User: What is the target, and where does the binder sit?

Expert: It is the protein component of ribonuclease P from Candidatus Peregrinibacteria. An 87-residue minibinder is modelled against an exposed helix and nearby strands and loops, a surface mixing basic and hydrophobic side chains. The structures and all effects on binding come from computer predictions, not measurements.

User: The target sequence is: MEGMSGCATLSSVMDISRLRGRKICSRVLMQGRVWKGKHMMIRWLSGAPRHPAADPKKVAVYVGVLASAKLDKSAVRRNRMRRRCREALRIELKERSVLPTLQLLLSPRSSSLTCDFTDILTDVRSFLSLHGLP

The starting binder is: DEEYEEYDEEEDEELFAEIMNFMMKFREKIEKNGGLSKEEIEFLQNVLDAAYYFLEQAPGYLNKHPEKKKLLESTFKYLDDYVKQNQ

Modelled complex:
Amino acid sequence: MEGMSGCATLSSVMDISRLRGRKICSRVLMQGRVWKGKHMMIRWLSGAPRHPAADPKKVAVYVGVLASAKLDKSAVRRNRMRRRCREALRIELKERSVLPTLQLLLSPRSSSLTCDFTDILTDVRSFLSLHGLP
Amino acid sequence: DEEYEEYDEEEDEELFAEIMNFMMKFREKIEKNGGLSKEEIEFLQNVLDAAYYFLEQAPGYLNKHPEKKKLLESTFKYLDDYVKQNQ
């Protein structure tokens, strides 16, 4: 068992949490605004989710990533697409000092499995630019 | 104590009802008025995405209520076919 010090970024002003719960995720799916990228689609709502465990003062961005069996039947490939998109978002969000409170649902496209990771970063940067986050 | 066997059935029931309510209203409008506007089709697609998500994420609820599962699946197929034919 290896020692972990992966909590070093928890003291930052901006934080990233999971968008949790079928009801909350379904609401973003049905009511969220849609942004379409080359390798993913992002649905989003402003504000924090209505959840007992949520603390809007501590968490600015709530992130879920959906890769259904309709996209790809392989769980391994779906998990890879999810990880690549989630990591790209995490990297780009950490480059910004201020973010609005957002609920995000990322829907990878099949191309996110094999494309260059920098292309996924470019999608995320384009999305954040629309929100005034260069 | 198994988390996957215990879930908030009340929340799932409310979510099922909300999704089905939207889907049934769209079905009724298609059948009575002969179709949906472009904006209505876009919103319907969002509802269908949520319905598909519920089908994947709430098997415990749906397996306990096979009549609801059948209704959701048949209504989803009807509306999904409509959207594909009218894109």

What is the expected binding outcome of p.Asn46Gly with p.Phe76Tyr?

Expert: Likely improved over the start, so both mutations are kept. In the binder's fourth helix, Tyr76 adds a hydroxyl and a hydrogen bond to target Lys70. In its second helix, Gly46, like the asparagine, only grazes target Leu29, Met30 and Arg43, while binder Ala50 gains packing against target Ser26. Either mutation could be responsible.

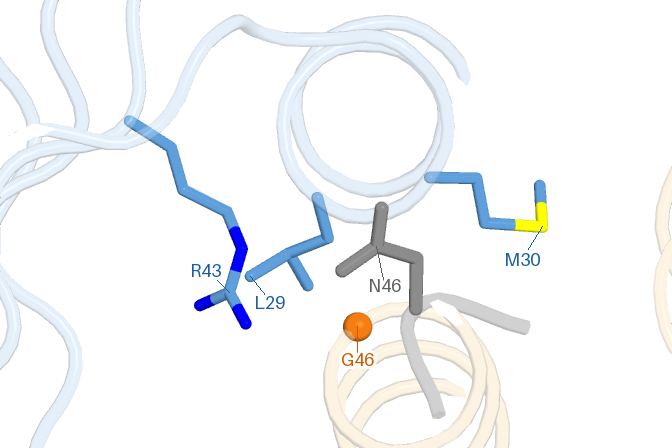
p.Asn46Gly near target Leu29, Met30 and Arg43, with the old side chain gray, the new orange and target residues blue. The close-ups each come from a single predicted structure, whose polar contacts are dashed; the text counts only contacts that most of the models share.

User: What do p.Asp12Pro and p.Gly46Ala do to affinity, compared with the best design so far?

Expert: They lower predicted affinity sharply, leaving no reliable binding mode. Proline cannot make Asp12's salt bridge to target Arg22 and may distort the binder's first helix. Alanine adds only a methyl where asparagine was accommodated, so its role is unclear.

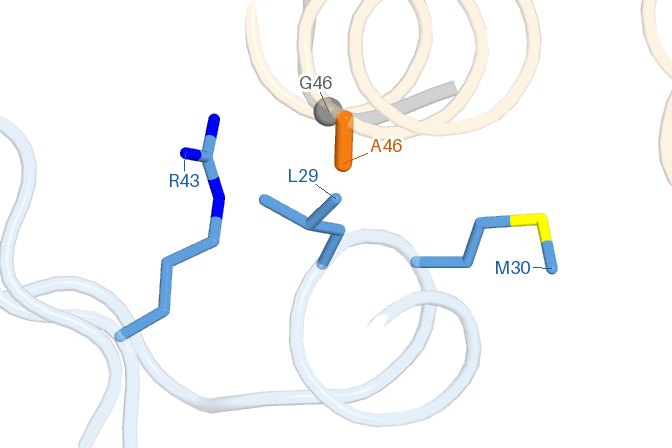
p.Gly46Ala laid onto the earlier pose, beside target Leu29, Met30 and Arg43.

User: Is p.Asp49Leu with p.Asp80Trp deleterious?

Expert: Yes, it is predicted to be. Leu49 still rests against target Leu29 but gives up the salt bridge to target Arg43, and Trp80 forfeits one to target Lys70. Binder Tyr53 also loses packing. The cost cannot be assigned to either mutation.

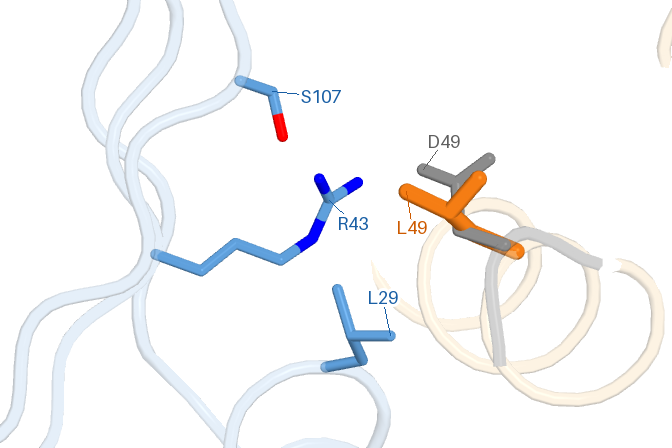
p.Asp49Leu with target Leu29, Arg43 and Ser107.

User: How should p.Asp1Glu with p.Glu18Asp fare?

Expert: Binding is likely comparable, and neither is kept. At the binder's N-terminus, Glu1 forms a salt bridge to target Arg18. The shorter Asp18, in the first helix, no longer reaches target Arg27 or Met30. These changes may cancel, or both may matter little.

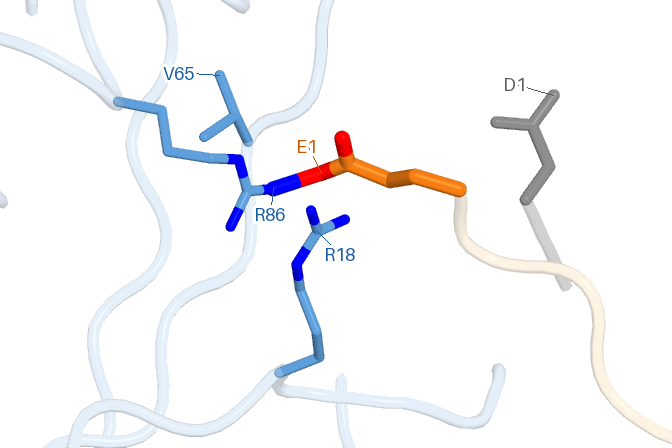
p.Asp1Glu with target Arg18, Val65 and Arg86.

User: What do p.Gly46Val and p.Tyr52Asp do to affinity?

Expert: They reduce predicted affinity greatly, and the binder docks differently, with Val46 against target Arg80. In the second helix, Asp52 loses the tyrosine's packing on target Ser68 and Lys70. That loss or valine's branching could disfavor the original arrangement.

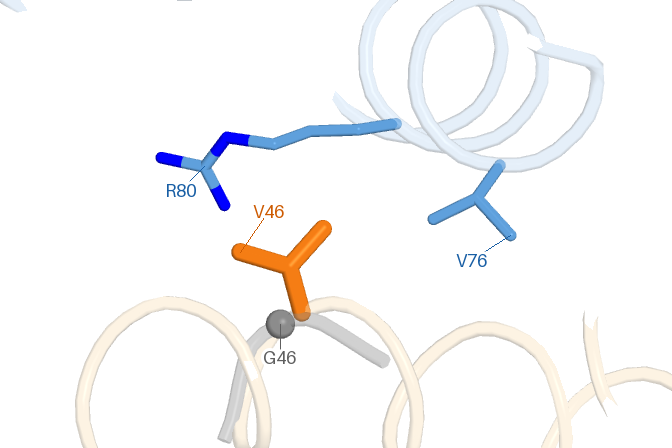
p.Gly46Val near target Val76 and Arg80, with the old binder laid onto the new pose.

User: Does p.Ala50Leu with p.Asp80Glu harm binding?

Expert: Yes, severely in the prediction, which finds no convincing placement. Binder Ala50 nestles against target Ser26, Leu29 and Met30, where leucine plausibly lacks room. Glu80 keeps the charge that paired with target Lys70, though its extra length could also matter.

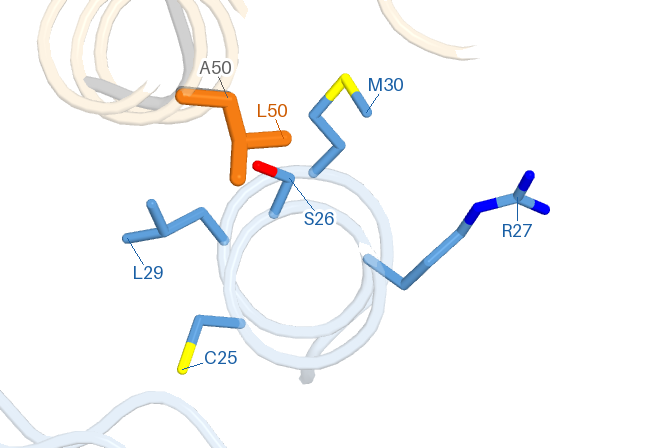
p.Ala50Leu laid onto the earlier pose, among target Ser26, Leu29 and Met30.

User: What is expected of p.Gln45Tyr with p.Tyr53Asp?

Expert: Binding is likely much impaired, and the complex becomes uncertain. Binder Gln45 merely brushes target Arg43, whereas Tyr53 lies against target Arg22, Cys25, Leu29 and Leu66. Putting a small charged group on that largely hydrophobic patch seems the likelier cause.

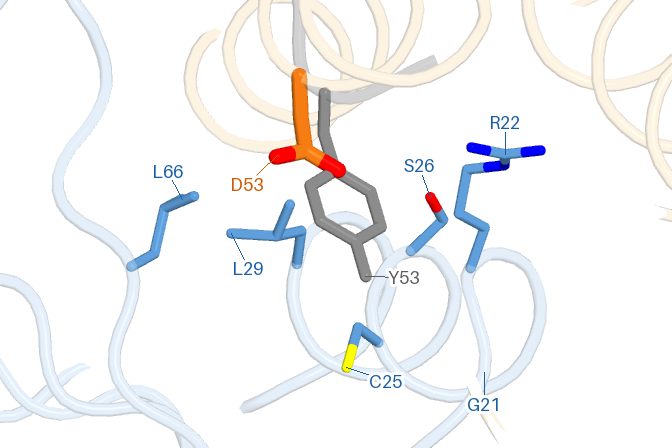
p.Tyr53Asp with target Arg22, Cys25, Leu29 and Leu66.

User: How do p.Glu5Trp and p.Glu56Arg affect affinity?

Expert: Predicted affinity falls steeply. Trp5, in the binder's opening loop, gains packing on target Arg20, Gly21, Ile24, His51 and Ala53. However, Arg56 loses the glutamate's contact with target Ser68, and binder Tyr53 loses packing too. Extra positive charge may suit this basic surface poorly.

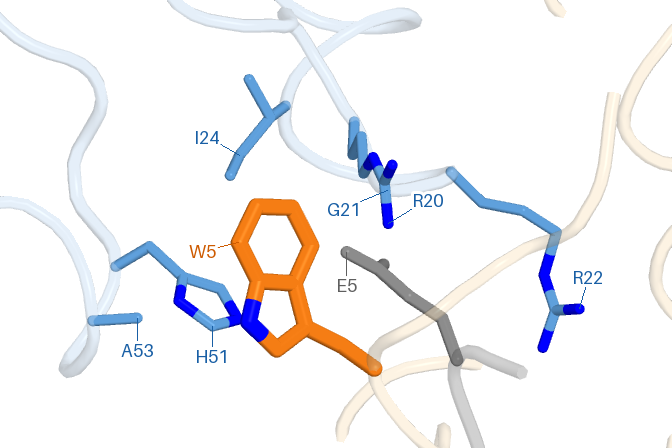
p.Glu5Trp with target Arg20, Gly21, Ile24, His51 and Ala53.

User: Is p.Gln45Glu with p.Asp49Met deleterious?

Expert: No, it is predicted to be advantageous, and both are carried forward. Met49 stays against target Leu29 without the salt bridge to target Arg43, so that bridge appears dispensable. Glu45 sits loosely near target Lys36 and Arg43, perhaps supplying favorable charge. Binder Glu42 gains contacts with both, although binder Tyr53 leaves target Leu29.

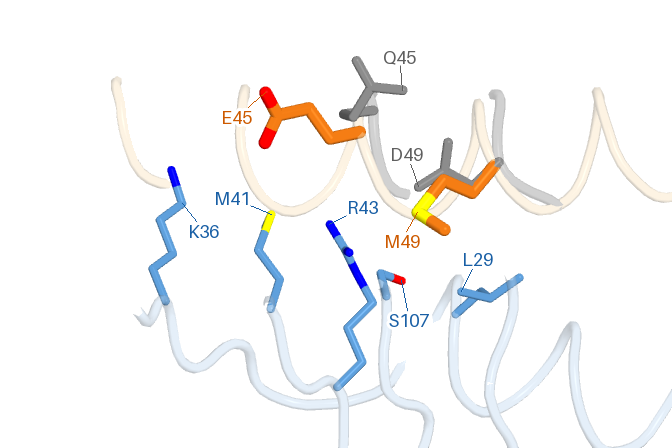
p.Asp49Met and p.Gln45Glu with target Leu29, Lys36 and Arg43.

User: What is the outlook for p.Asp12Thr with p.Ala58Glu?

Expert: Binding is likely impaired relative to the best design so far. Thr12 replaces the salt bridge to target Arg22 with a hydrogen bond, while Glu58, in a binder loop, trades packing on that arginine for a salt bridge. Apparently the relocated charge is no equal substitute.

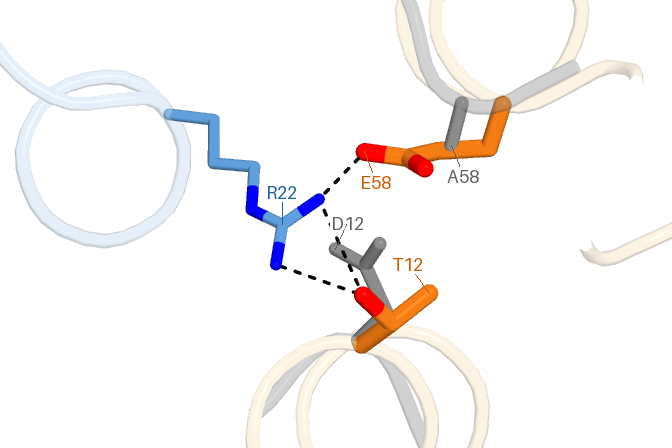
p.Ala58Glu and p.Asp12Thr around target Arg22.

User: What do p.Glu11Tyr and p.Tyr52Phe do to affinity?

Expert: Nothing meaningful; predicted affinity holds steady, and neither is kept. Phe52 preserves packing on target Ser68 and Lys70, suggesting the hydroxyl is unnecessary. Tyr11 adds packing and hydrogen bonds to the backbone of target Arg22 and Lys23, without evident benefit.

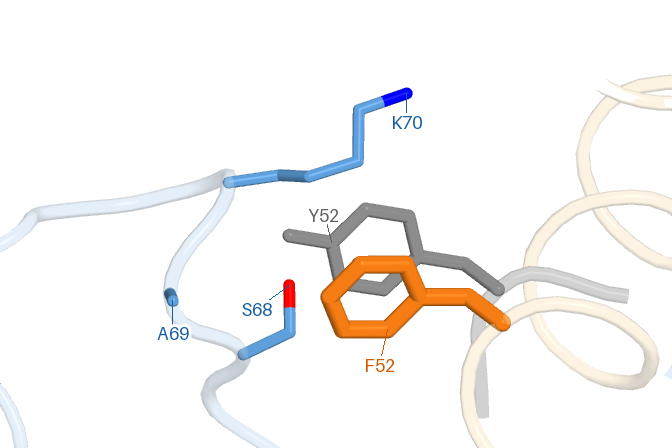
p.Tyr52Phe beside target Ser68, Ala69 and Lys70.

User: Are p.Phe43Arg and p.Tyr61Phe harmful?

Expert: No, together they are predicted to help, and both are kept. The binder's new Arg43, in the second helix, only skims target Met30, much as phenylalanine did. Position 61, in the third helix, makes no lasting target contact either way. The contacts do not explain this gain.

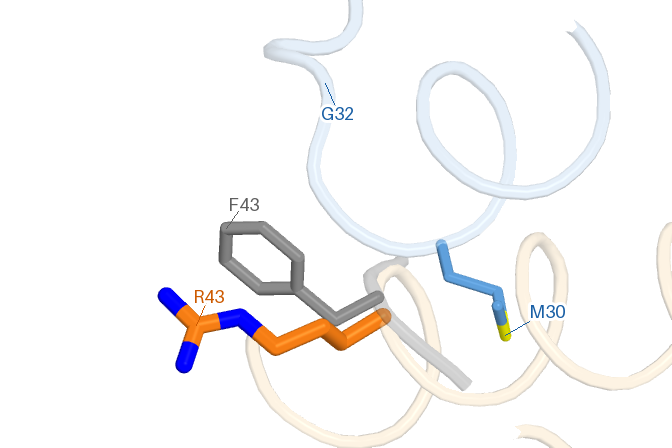
p.Phe43Arg near target Met30 and Gly32.

User: What is expected of p.Asp12Gln with p.Ile19Leu?

Expert: Binding is likely far weaker. Leu19, in the first helix, retains contact with target Met30, but neutral Gln12 hardly reaches target Arg22, and binder Leu15 slips off target Lys23. The missing salt bridge is a plausible cause, though leucine's shape may contribute.

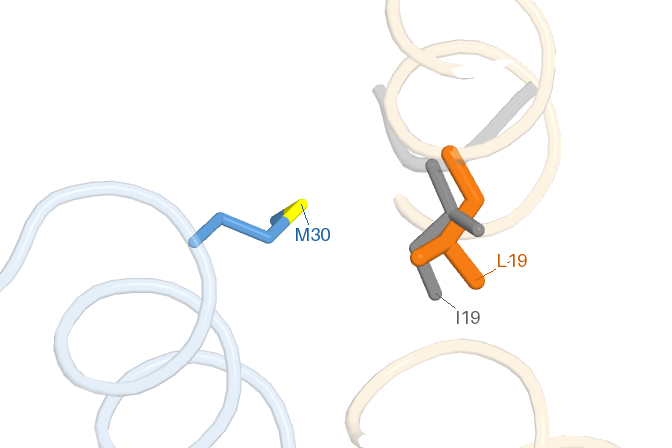
p.Ile19Leu against target Met30.

User: How do p.Phe22Arg and p.Tyr52Gln change affinity?

Expert: Predicted affinity barely moves, so neither is adopted. The binder's Arg22 still leans on target Met30, presumably through its hydrocarbon stem. Gln52 only grazes target Ser68 and Lys70, while binder Tyr4 gains packing on target Gly21 and Ile24. A ring at position 52 therefore seems optional.

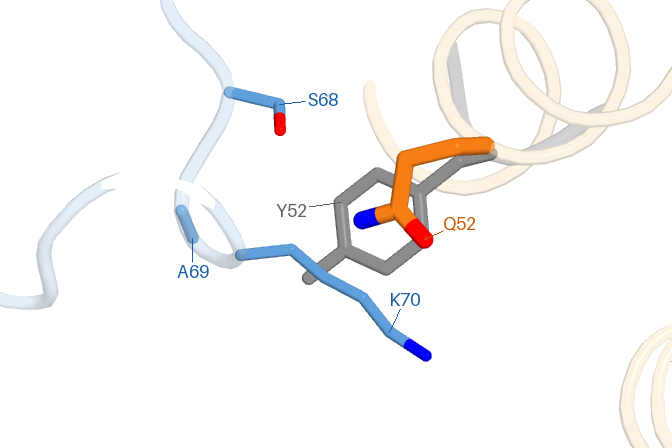
p.Tyr52Gln beside target Ser68, Ala69 and Lys70.

User: Is p.Met49Arg with p.Tyr76Pro deleterious?

Expert: Yes, according to the prediction. Arg49 keeps contact with target Leu29 and hydrogen-bonds to target Ser107, but brings positive charge close to target Arg43. Pro76 loses the hydrogen bond to target Lys70 and may bend its helix. Binder Glu56 also loses its bond to the backbone of target Ala69.

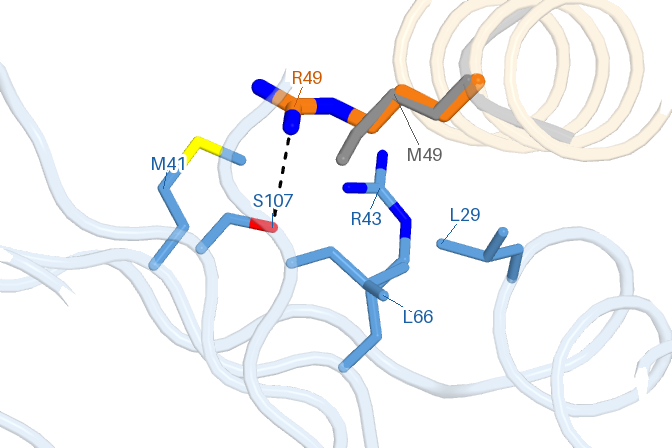
p.Met49Arg with target Leu29, Arg43 and Ser107.

User: How should p.Tyr52Pro with p.Tyr76Ile fare?

Expert: Binding is likely much impaired. Both positions lose contact with the target loop from Ser68 to Lys70, and binder Glu56 loses its hydrogen bond there. Since glutamine was tolerated at 52, proline's disruption of the helix may matter more than the missing ring.

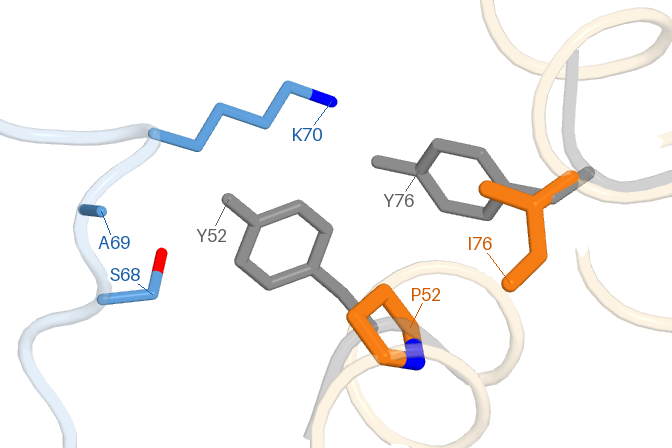
p.Tyr52Pro and p.Tyr76Ile facing target Ser68, Ala69 and Lys70.

User: What do p.Asp12Leu and p.Glu45Lys do to affinity?

Expert: They lower it in the prediction. Leu12 cannot form the salt bridge to target Arg22, and binder Tyr53 and Gln57 also disengage from that arginine. Lys45 remains at the fringe of target Arg43, now with a like charge that may repel it.

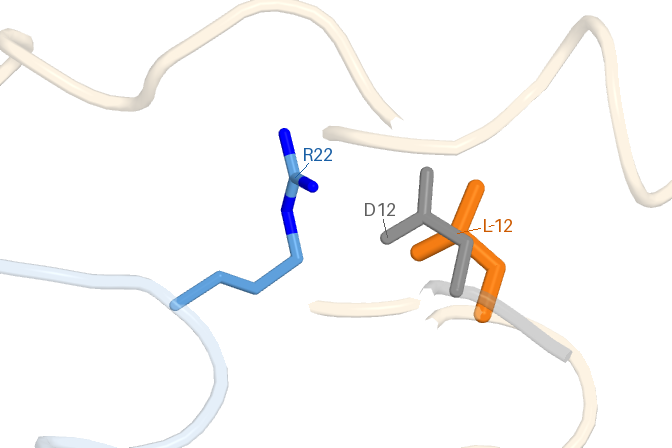
p.Asp12Leu near target Arg22.

User: Which design is best overall?

Expert: The one carrying p.Phe43Arg, p.Gln45Glu, p.Asn46Gly, p.Asp49Met, p.Tyr61Phe and p.Phe76Tyr. It is predicted to bind far better than the start, with a confidently modelled interface.

Its sequence is: DEEYEEYDEEEDEELFAEIMNFMMKFREKIEKNGGLSKEEIERLEGVLMAAYYFLEQAPGFLNKHPEKKKLLESTYKYLDDYVKQNQ

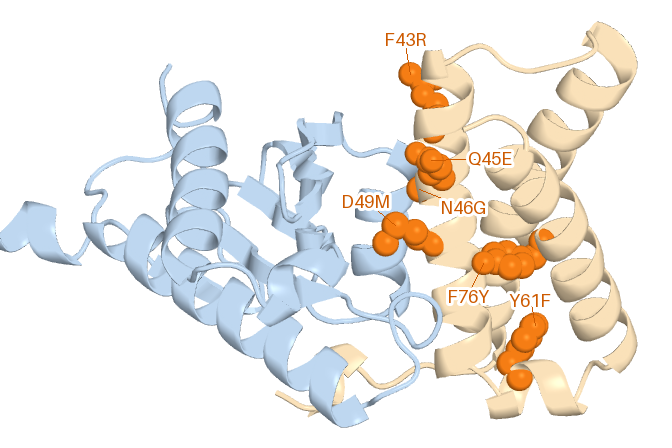
The final complex, with the target pale blue, the binder pale orange and side chains changed from the start as orange spheres.

User: What does this target want from a binder?

Expert: Mutations came in pairs, so individual preferences are inferences. The predictions favor acidic groups facing the target's basic residues: Asp12 at Arg22, Glu14 at Lys23, Glu42 at Lys36 and Asp80 at Lys70. Every variant replacing Asp12 fares worse.

They also favor a hydrophobic center, with small Ala50, flexible Met49, Ile19 and Phe22 covering target Leu29 and Met30, and aromatic Tyr53 against target Arg22 and Leu66. Binder Glu56 and Tyr76 supply hydrogen bonds to target Ala69 and Lys70, while position 52 accepts tyrosine, phenylalanine or glutamine. Glycine at 46 appears in the preferred designs.

The predictions argue against prolines in the contacting helices, extra bulk at binder position 50, aspartate at 52 or 53, and positive charge at 45, 49 or 56.